# Shaping a minibinder for an Asp23/Gls24 family protein

The site on this target, an Asp23/Gls24 family envelope stress response protein from Eubacteriales, is largely helical and mixes hydrophobic side chains with charged ones. The chemical problem is to cover the greasy surface without stranding polar groups away from water.

Target sequence: MAQKNQYNAYTIYDDHTTGTVQIADEVAATIVALAATEVEGVASLGGNITHEKAARAGARALAKGVKAEITEGVISVRLIIIMKYGYNIPETTIKVQEKVKSALETMIGLEVAEVNVSVADVALDNDK

Starting binder, 63 residues: SSEERERALKRERNIIRAGELFAFLLAKFKDEELARRVIRNFFRFQFGEEGEELFQEFMKALQ

Structure prediction before any mutation:
Amino acid sequence: MAQKNQYNAYTIYDDHTTGTVQIADEVAATIVALAATEVEGVASLGGNITHEKAARAGARALAKGVKAEITEGVISVRLIIIMKYGYNIPETTIKVQEKVKSALETMIGLEVAEVNVSVADVALDNDK
Amino acid sequence: SSEERERALKRERNIIRAGELFAFLLAKFKDEELARRVIRNFFRFQFGEEGEELFQEFMKALQ
Repeated sequence: MAQKNQYNAYTIYDDHTTGTVQIADEVAATIVALAATEVEGVASLGGNITHEKAARAGARALAKGVKAEITEGVISVRLIIIMKYGYNIPETTIKVQEKVKSALETMIGLEVAEVNVSVADVALDNDK
Repeated sequence: SSEERERALKRERNIIRAGELFAFLLAKFKDEELARRVIRNFFRFQFGEEGEELFQEFMKALQ
């Protein structure tokens, strides 16, 4: 699916006074990327982005490896990871799913419908 | 030691990421309290018990 810059903003909290809080897919995708890269065994996200390039390119570069869809406060996530050598793939992908779900629930209060993790490659010891 | 160096690098990296995330949230939502809450949760999520102290230091540096 080609990546398009379409906003789906959802009200997470509606304080009846003056305003609403909206979450864009880009913010959720950024949170997902940050959570996934903290799991031991994950070398980087898929695509053309490293941690160093993401820091220089800003938060949107981190989100390019993540697709997030939010509907009525429920989020579905797809992400691609590159594994470090020597880690158990099923074990690590489960930990990524758990970490991402926890981050979305605790950081921005979204209910998570699914987290789909695909492993694109395994790094040898010298990742980029 | 290399473990201490790695921990220090992780801390520095995540402080930079927190600053970028905070600015992004402010630009997107124009709501400092929301941005502060998300960043506090980010530090606690990434650093556990140490996260609260790091968050307070981060917010102090932003003044």

Every structure and outcome here is a computer prediction, and none is measured. Each candidate carries mutations to the incumbent, the best design so far. The first incumbent is the starting binder, which the model cannot place reliably on the target.

## K to V at position 28, V to W at 38, Q to H at 46

Problem: Binder K28 in helix 1, and V38 and Q46 in helix 2, have no known partners. What comes of this trio of mutations?

Solution: Predicted affinity falls. The candidate also lacks a reliable pose, so contacts cannot say which mutation matters.

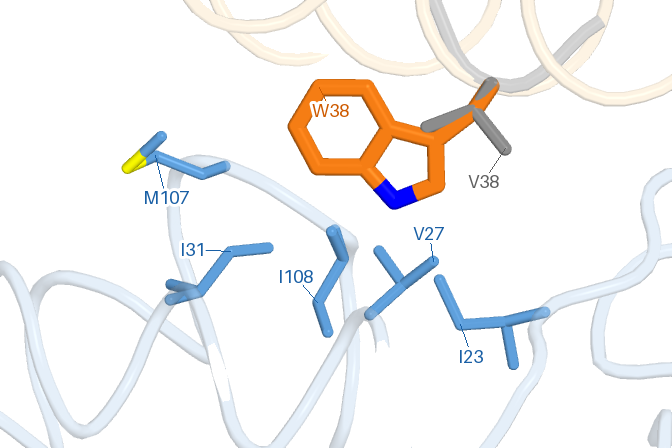
V to W at position 38 near target I31, M107 and I108, with the old side chain gray, the new one orange and target residues blue. Dashes in these pictures mark polar contacts in a single prediction; the text goes by what most predictions agree on, which may be fewer bonds.

## K to E at position 28

Problem: What does reversing the charge of binder K28, whose contacts are unknown, do by itself?

Solution: The mutation is predicted to impair binding. The positive charge may be useful, but there is no trustworthy pose to confirm it.

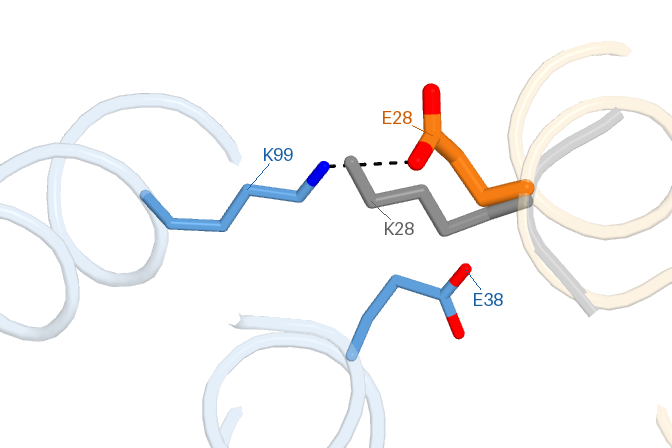
K to E at position 28 near target E38 and K99, with the old binder laid onto the new pose.

## K to I at position 10, R to D at 17

Problem: Binder K10 and R17, in helix 1, have no assigned contacts. What if one turns hydrophobic and the other acidic?

Solution: The result is a predicted loss. Net charge drops by three units, though the uncertain placement leaves the cause open.

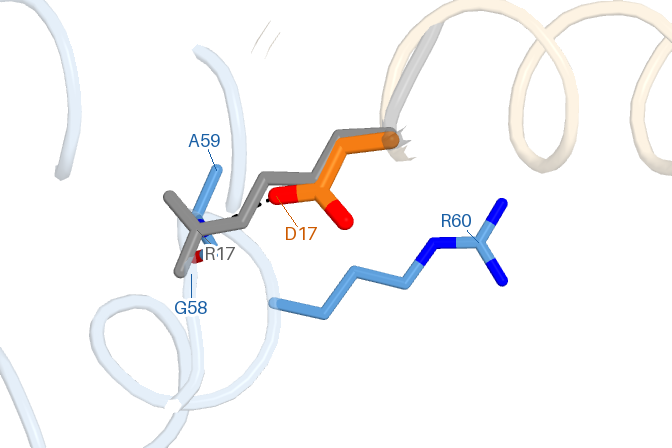
R to D at position 17 near target G58, A59 and R60, with the old binder laid onto the new pose.

## K to R at position 10, E to M at 20, F to E at 45

Problem: How does the binder respond when helix 1 loses an acid and helix 2 gains one, all at positions without established partners?

Solution: The modelled interface deteriorates. The binder remains unplaced, and the three effects cannot be separated.

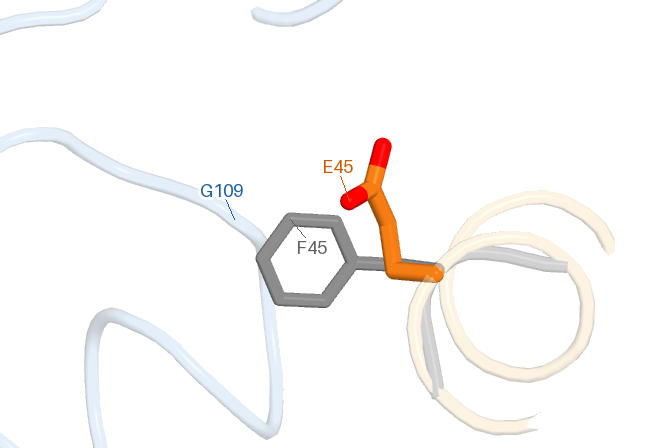
F to E at position 45 near target G109, with the old binder laid onto the new pose.

## E to V at position 20, K to Y at 28, Q to N at 46

Problem: Partners for binder E20, K28 and Q46 are undefined. What follows from removing two charges and shortening an amide?

Solution: Together these mutations are predicted to be harmful. No dependable pose emerges to show why.

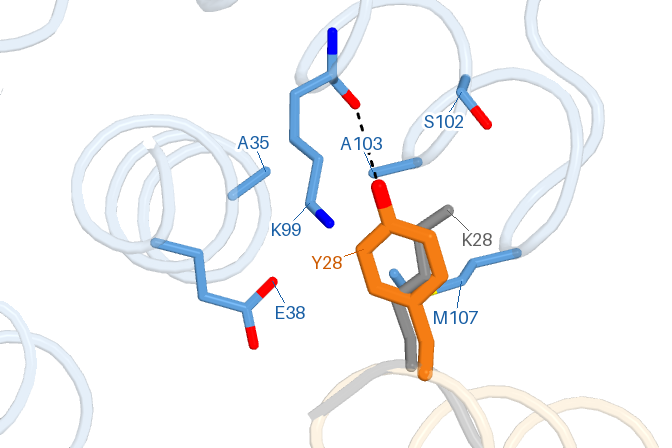
K to Y at position 28 near target E38, K99 and M107, with the old binder laid onto the new pose.

## L to S at position 21, Q to R at 46

Problem: Binder L21 and Q46 have no known contacts. How does a more polar pair fare?

Solution: Predicted affinity falls, and the placement stays doubtful. Serine offers less hydrophobic surface and suits helices less than leucine, but the arginine could equally be responsible.

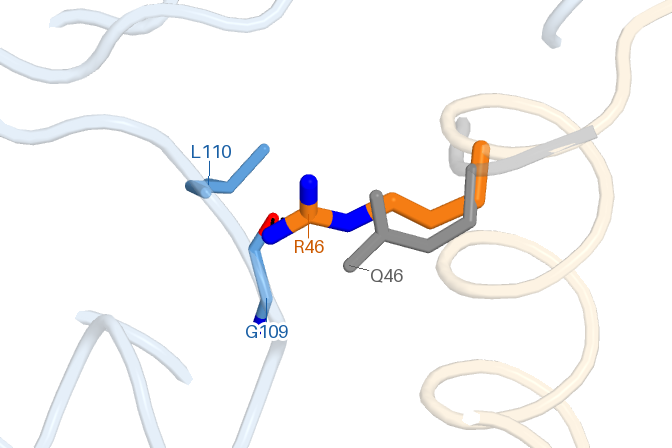
Q to R at position 46 near target G109 and L110, with the old binder laid onto the new pose.

## F to H at position 24, F to I at 29

Problem: What happens when binder F24 and F29, two helix 1 rings with unknown partners, give way to smaller side chains?

Solution: The pair is predicted to impair binding. Lost hydrophobic area is a possible cause, untestable without a credible pose.

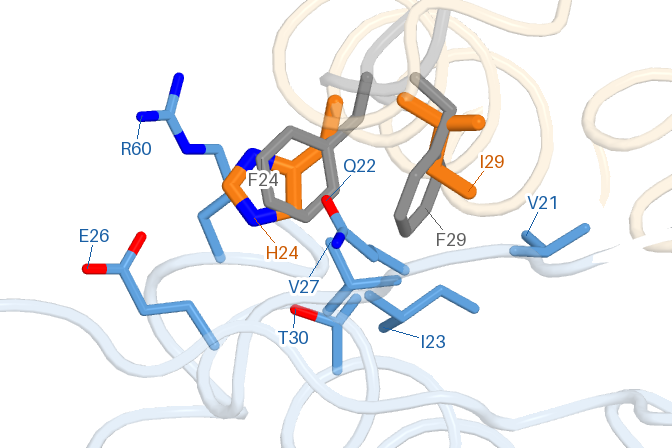
F to H at position 24 and F to I at position 29 near target I23, E26, V27 and R60.

## R to Q at position 17

Problem: Binder R17 has no assigned partner. What is the effect of a shorter, neutral hydrogen bonder?

Solution: It brings a predicted loss, with the pose still unresolved. Both replacements tried here remove arginine's charge and reach, so either property may matter.

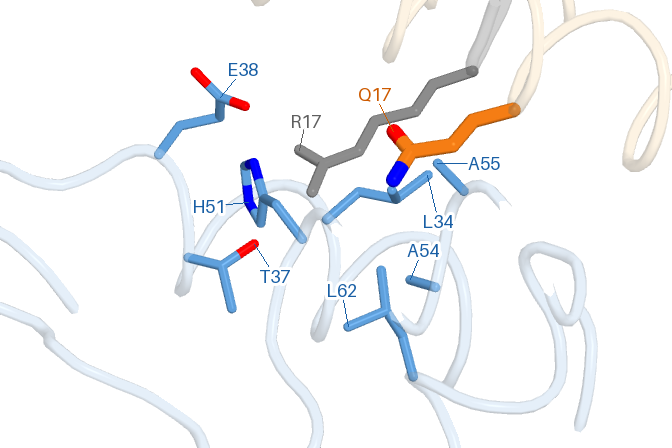
R to Q at position 17 near target L34, T37 and E38.

## F to N at position 29, F to D at 45, Q to R at 46

Problem: None of these binder residues has defined contacts. What does exchanging two rings for small polar groups, and adding an arginine, do?

Solution: The modelled interface deteriorates, and no firm pose appears. Asparagine and aspartate are poor helix formers, which may contribute.

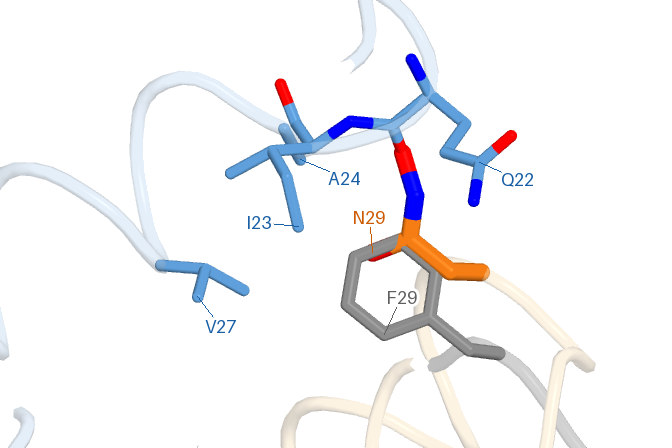
F to N at position 29 near target Q22, I23, A24 and V27.

## F to L at position 29, V to I at 38

Problem: Binder F29 and V38 have no established partners. What if both change shape but stay hydrophobic?

Solution: Predicted affinity rises, and this candidate becomes the incumbent. The binder now takes a well-defined pose, with its L29 against target I23 and its I38 against target I108. A closer hydrophobic fit is the likely reason, though neither mutation is tested alone.

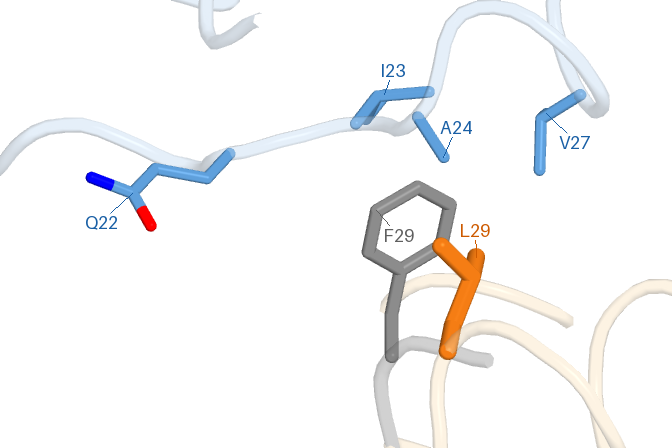
F to L at position 29 near target Q22, I23, A24 and V27.

## L to F at position 21

Problem: Binder L21, in helix 1, rests against target L34. What does a larger, aromatic side chain do here?

Solution: The mutation is predicted to improve binding and is carried forward. F21 reaches target T30 and I31 as well as L34, probably covering more of that helix's nonpolar face. The predicted gain comes even though binder R17 loses its salt bridge to target E38 and binder F24 leaves target A59.

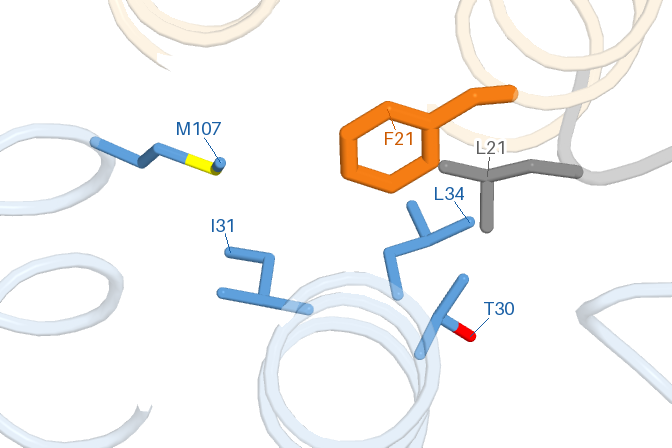
L to F at position 21 near target T30, I31, L34 and M107.

## K to R at position 28

Problem: Binder K28 lies against target I23 and forms a salt bridge with target E26. How does another positive residue compare?

Solution: It is predicted to be harmless but no better, so the incumbent keeps lysine. R28 retains the bridge, loses the I23 contact and approaches the like charge of target R60, while binder L34 parts from target I12. The preserved bridge may be what counts, consistent with the earlier predicted losses of candidates lacking a positive charge here.

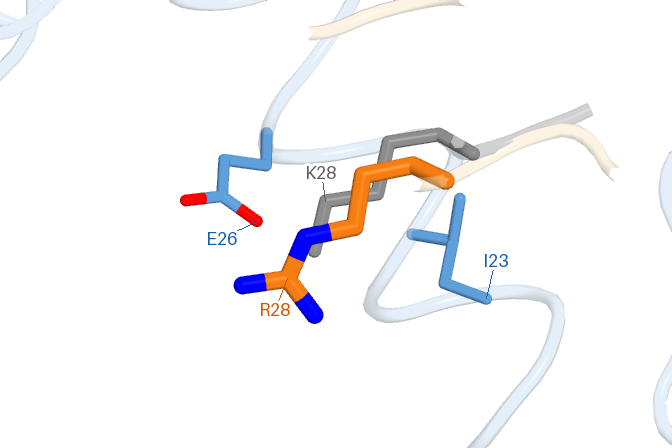
K to R at position 28 near target I23 and E26.

## E to P at position 20

Problem: Binder E20, within helix 1, forms a salt bridge with target R60. What does proline do in its place?

Solution: Predicted affinity falls sharply, and the model can no longer place the binder. Proline cannot make the bridge and lacks the backbone NH that a helix needs, so it probably also distorts the segment carrying binder F21 and F24.

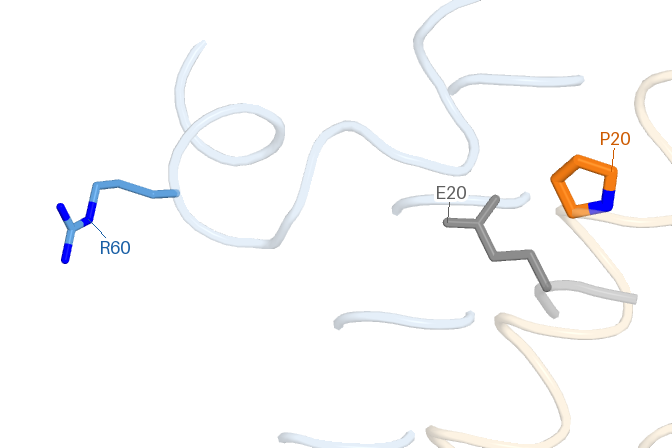
E to P at position 20 near target R60.

## L to Y at position 29, K to R at 30, F to W at 42

Problem: Binder L29 only grazes target I12, I23 and V27, the loop residue K30 has no lasting contact, and F42 in helix 2 meets target L34 and M107. What comes of enlarging all three?

Solution: The modelled interface improves, and all three mutations join the incumbent. Y29 lies against target I23 and V27 and hydrogen bonds to the backbone of target Q22 and A24. W42 adds target A35 and E38 to the old contacts, while R30 stays unengaged. The two rings are the likeliest contributors, although neither is isolated.

Elsewhere, binder F21, K28 and Q46 gain contacts with target V27, A24 and E38, respectively. Binder I38, N41 and F45 lose theirs with target I108, T106 and M107.

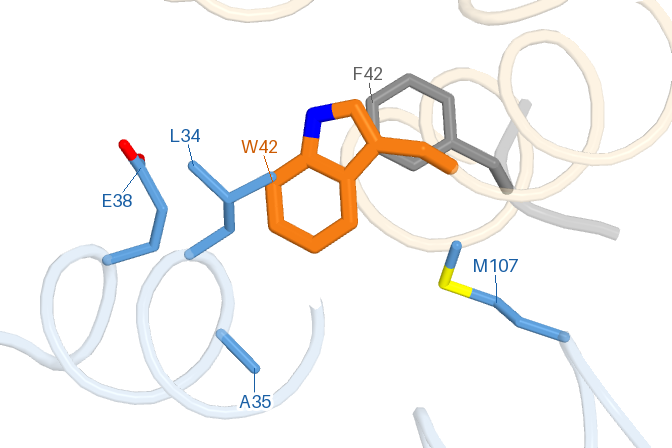
F to W at position 42 near target L34, A35, E38 and M107.

## A to G at position 23

Problem: Binder A23, in helix 1, has no steady contact with the target. Does its methyl group matter?

Solution: Predicted affinity is essentially unchanged, and alanine stays. G23 is just as uninvolved, which probably explains the tolerance. A salt bridge appears between binder R37 and target D14 without a predicted benefit.

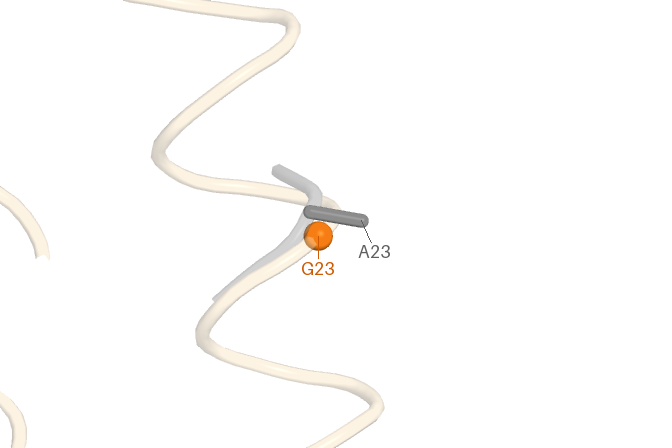
A to G at position 23, with no target residue close enough to draw.

## Q to E at position 46

Problem: Binder Q46, in helix 2, hydrogen bonds to target E38 and K99 and leans on E38. What does a negative charge do between an acid and a base?

Solution: It is predicted to be helpful and enters the incumbent. E46 still touches target E38 and now forms a salt bridge with K99. That attraction apparently outweighs both the repulsion from E38 and the loss of binder Y29's contact with target I23.

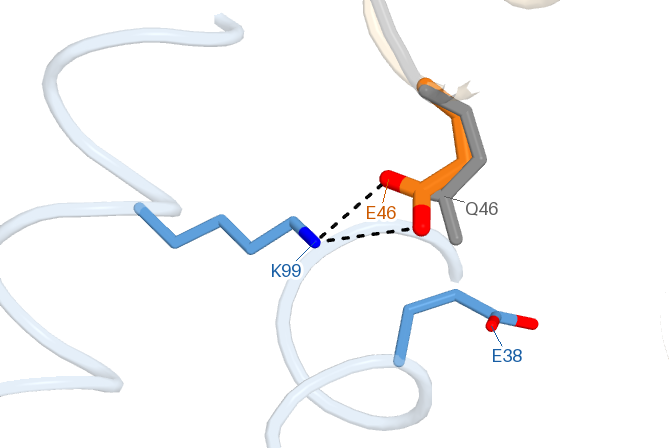
Q to E at position 46 near target E38 and K99.

## W to L at position 42, E to H at 46

Problem: Binder W42 covers target L34, A35, E38 and M107, while binder E46 pairs with target K99. What happens with a smaller hydrophobe and a mostly neutral ring?

Solution: The predicted loss is large, and the reliable pose disappears. Leucine probably cannot span the same surface, and histidine cannot replace the negative charge, but their shares of the damage are unknown.

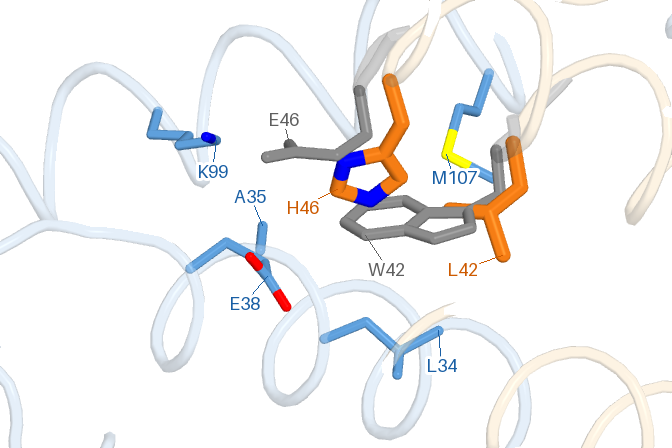
W to L at position 42 and E to H at position 46 near target L34, E38, K99 and M107, laid onto the earlier design's pose.

## What this target wants

The best design overall carries F21, Y29, R30, I38, W42 and E46 in place of the starting residues. It has a well-defined modelled interface and is predicted to bind far better than the start.

Final binder: SSEERERALKRERNIIRAGEFFAFLLAKYRDEELARRIIRNWFRFEFGEEGEELFQEFMKALQ

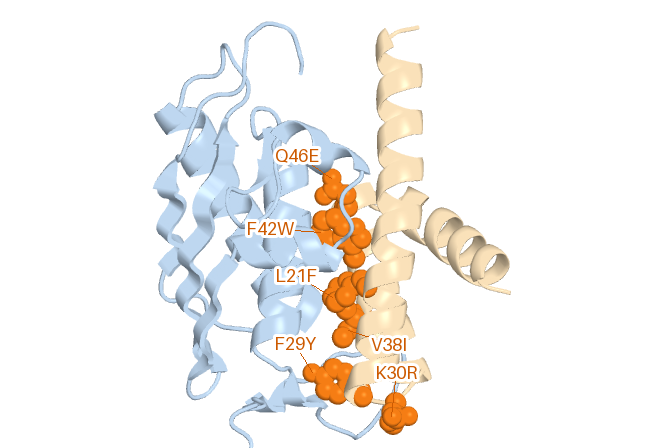
The final complex, with the target pale blue, the binder pale orange and side chains that differ from the start as orange spheres.

The predictions favor large aromatic side chains over the target's hydrophobic helical surface. Binder F21 covers target V27, T30, I31 and L34, and binder W42 covers target L34, A35, E38 and M107. Binder F24 and F45 extend the packing toward target V27 and A103, while binder Y29 combines packing with a hydrogen bond to the backbone of target A24.

Around this core, they favor complementary polar groups: a positive residue at binder position 28 for target E26, and glutamate at 46 for target K99. In the final model, binder R13 and R17 form salt bridges with target E38, and binder E20 hydrogen bonds to the backbone of target A59.

They argue against proline within helix 1, removing arginine from position 17, making position 28 acidic, and giving up W42 and E46 together.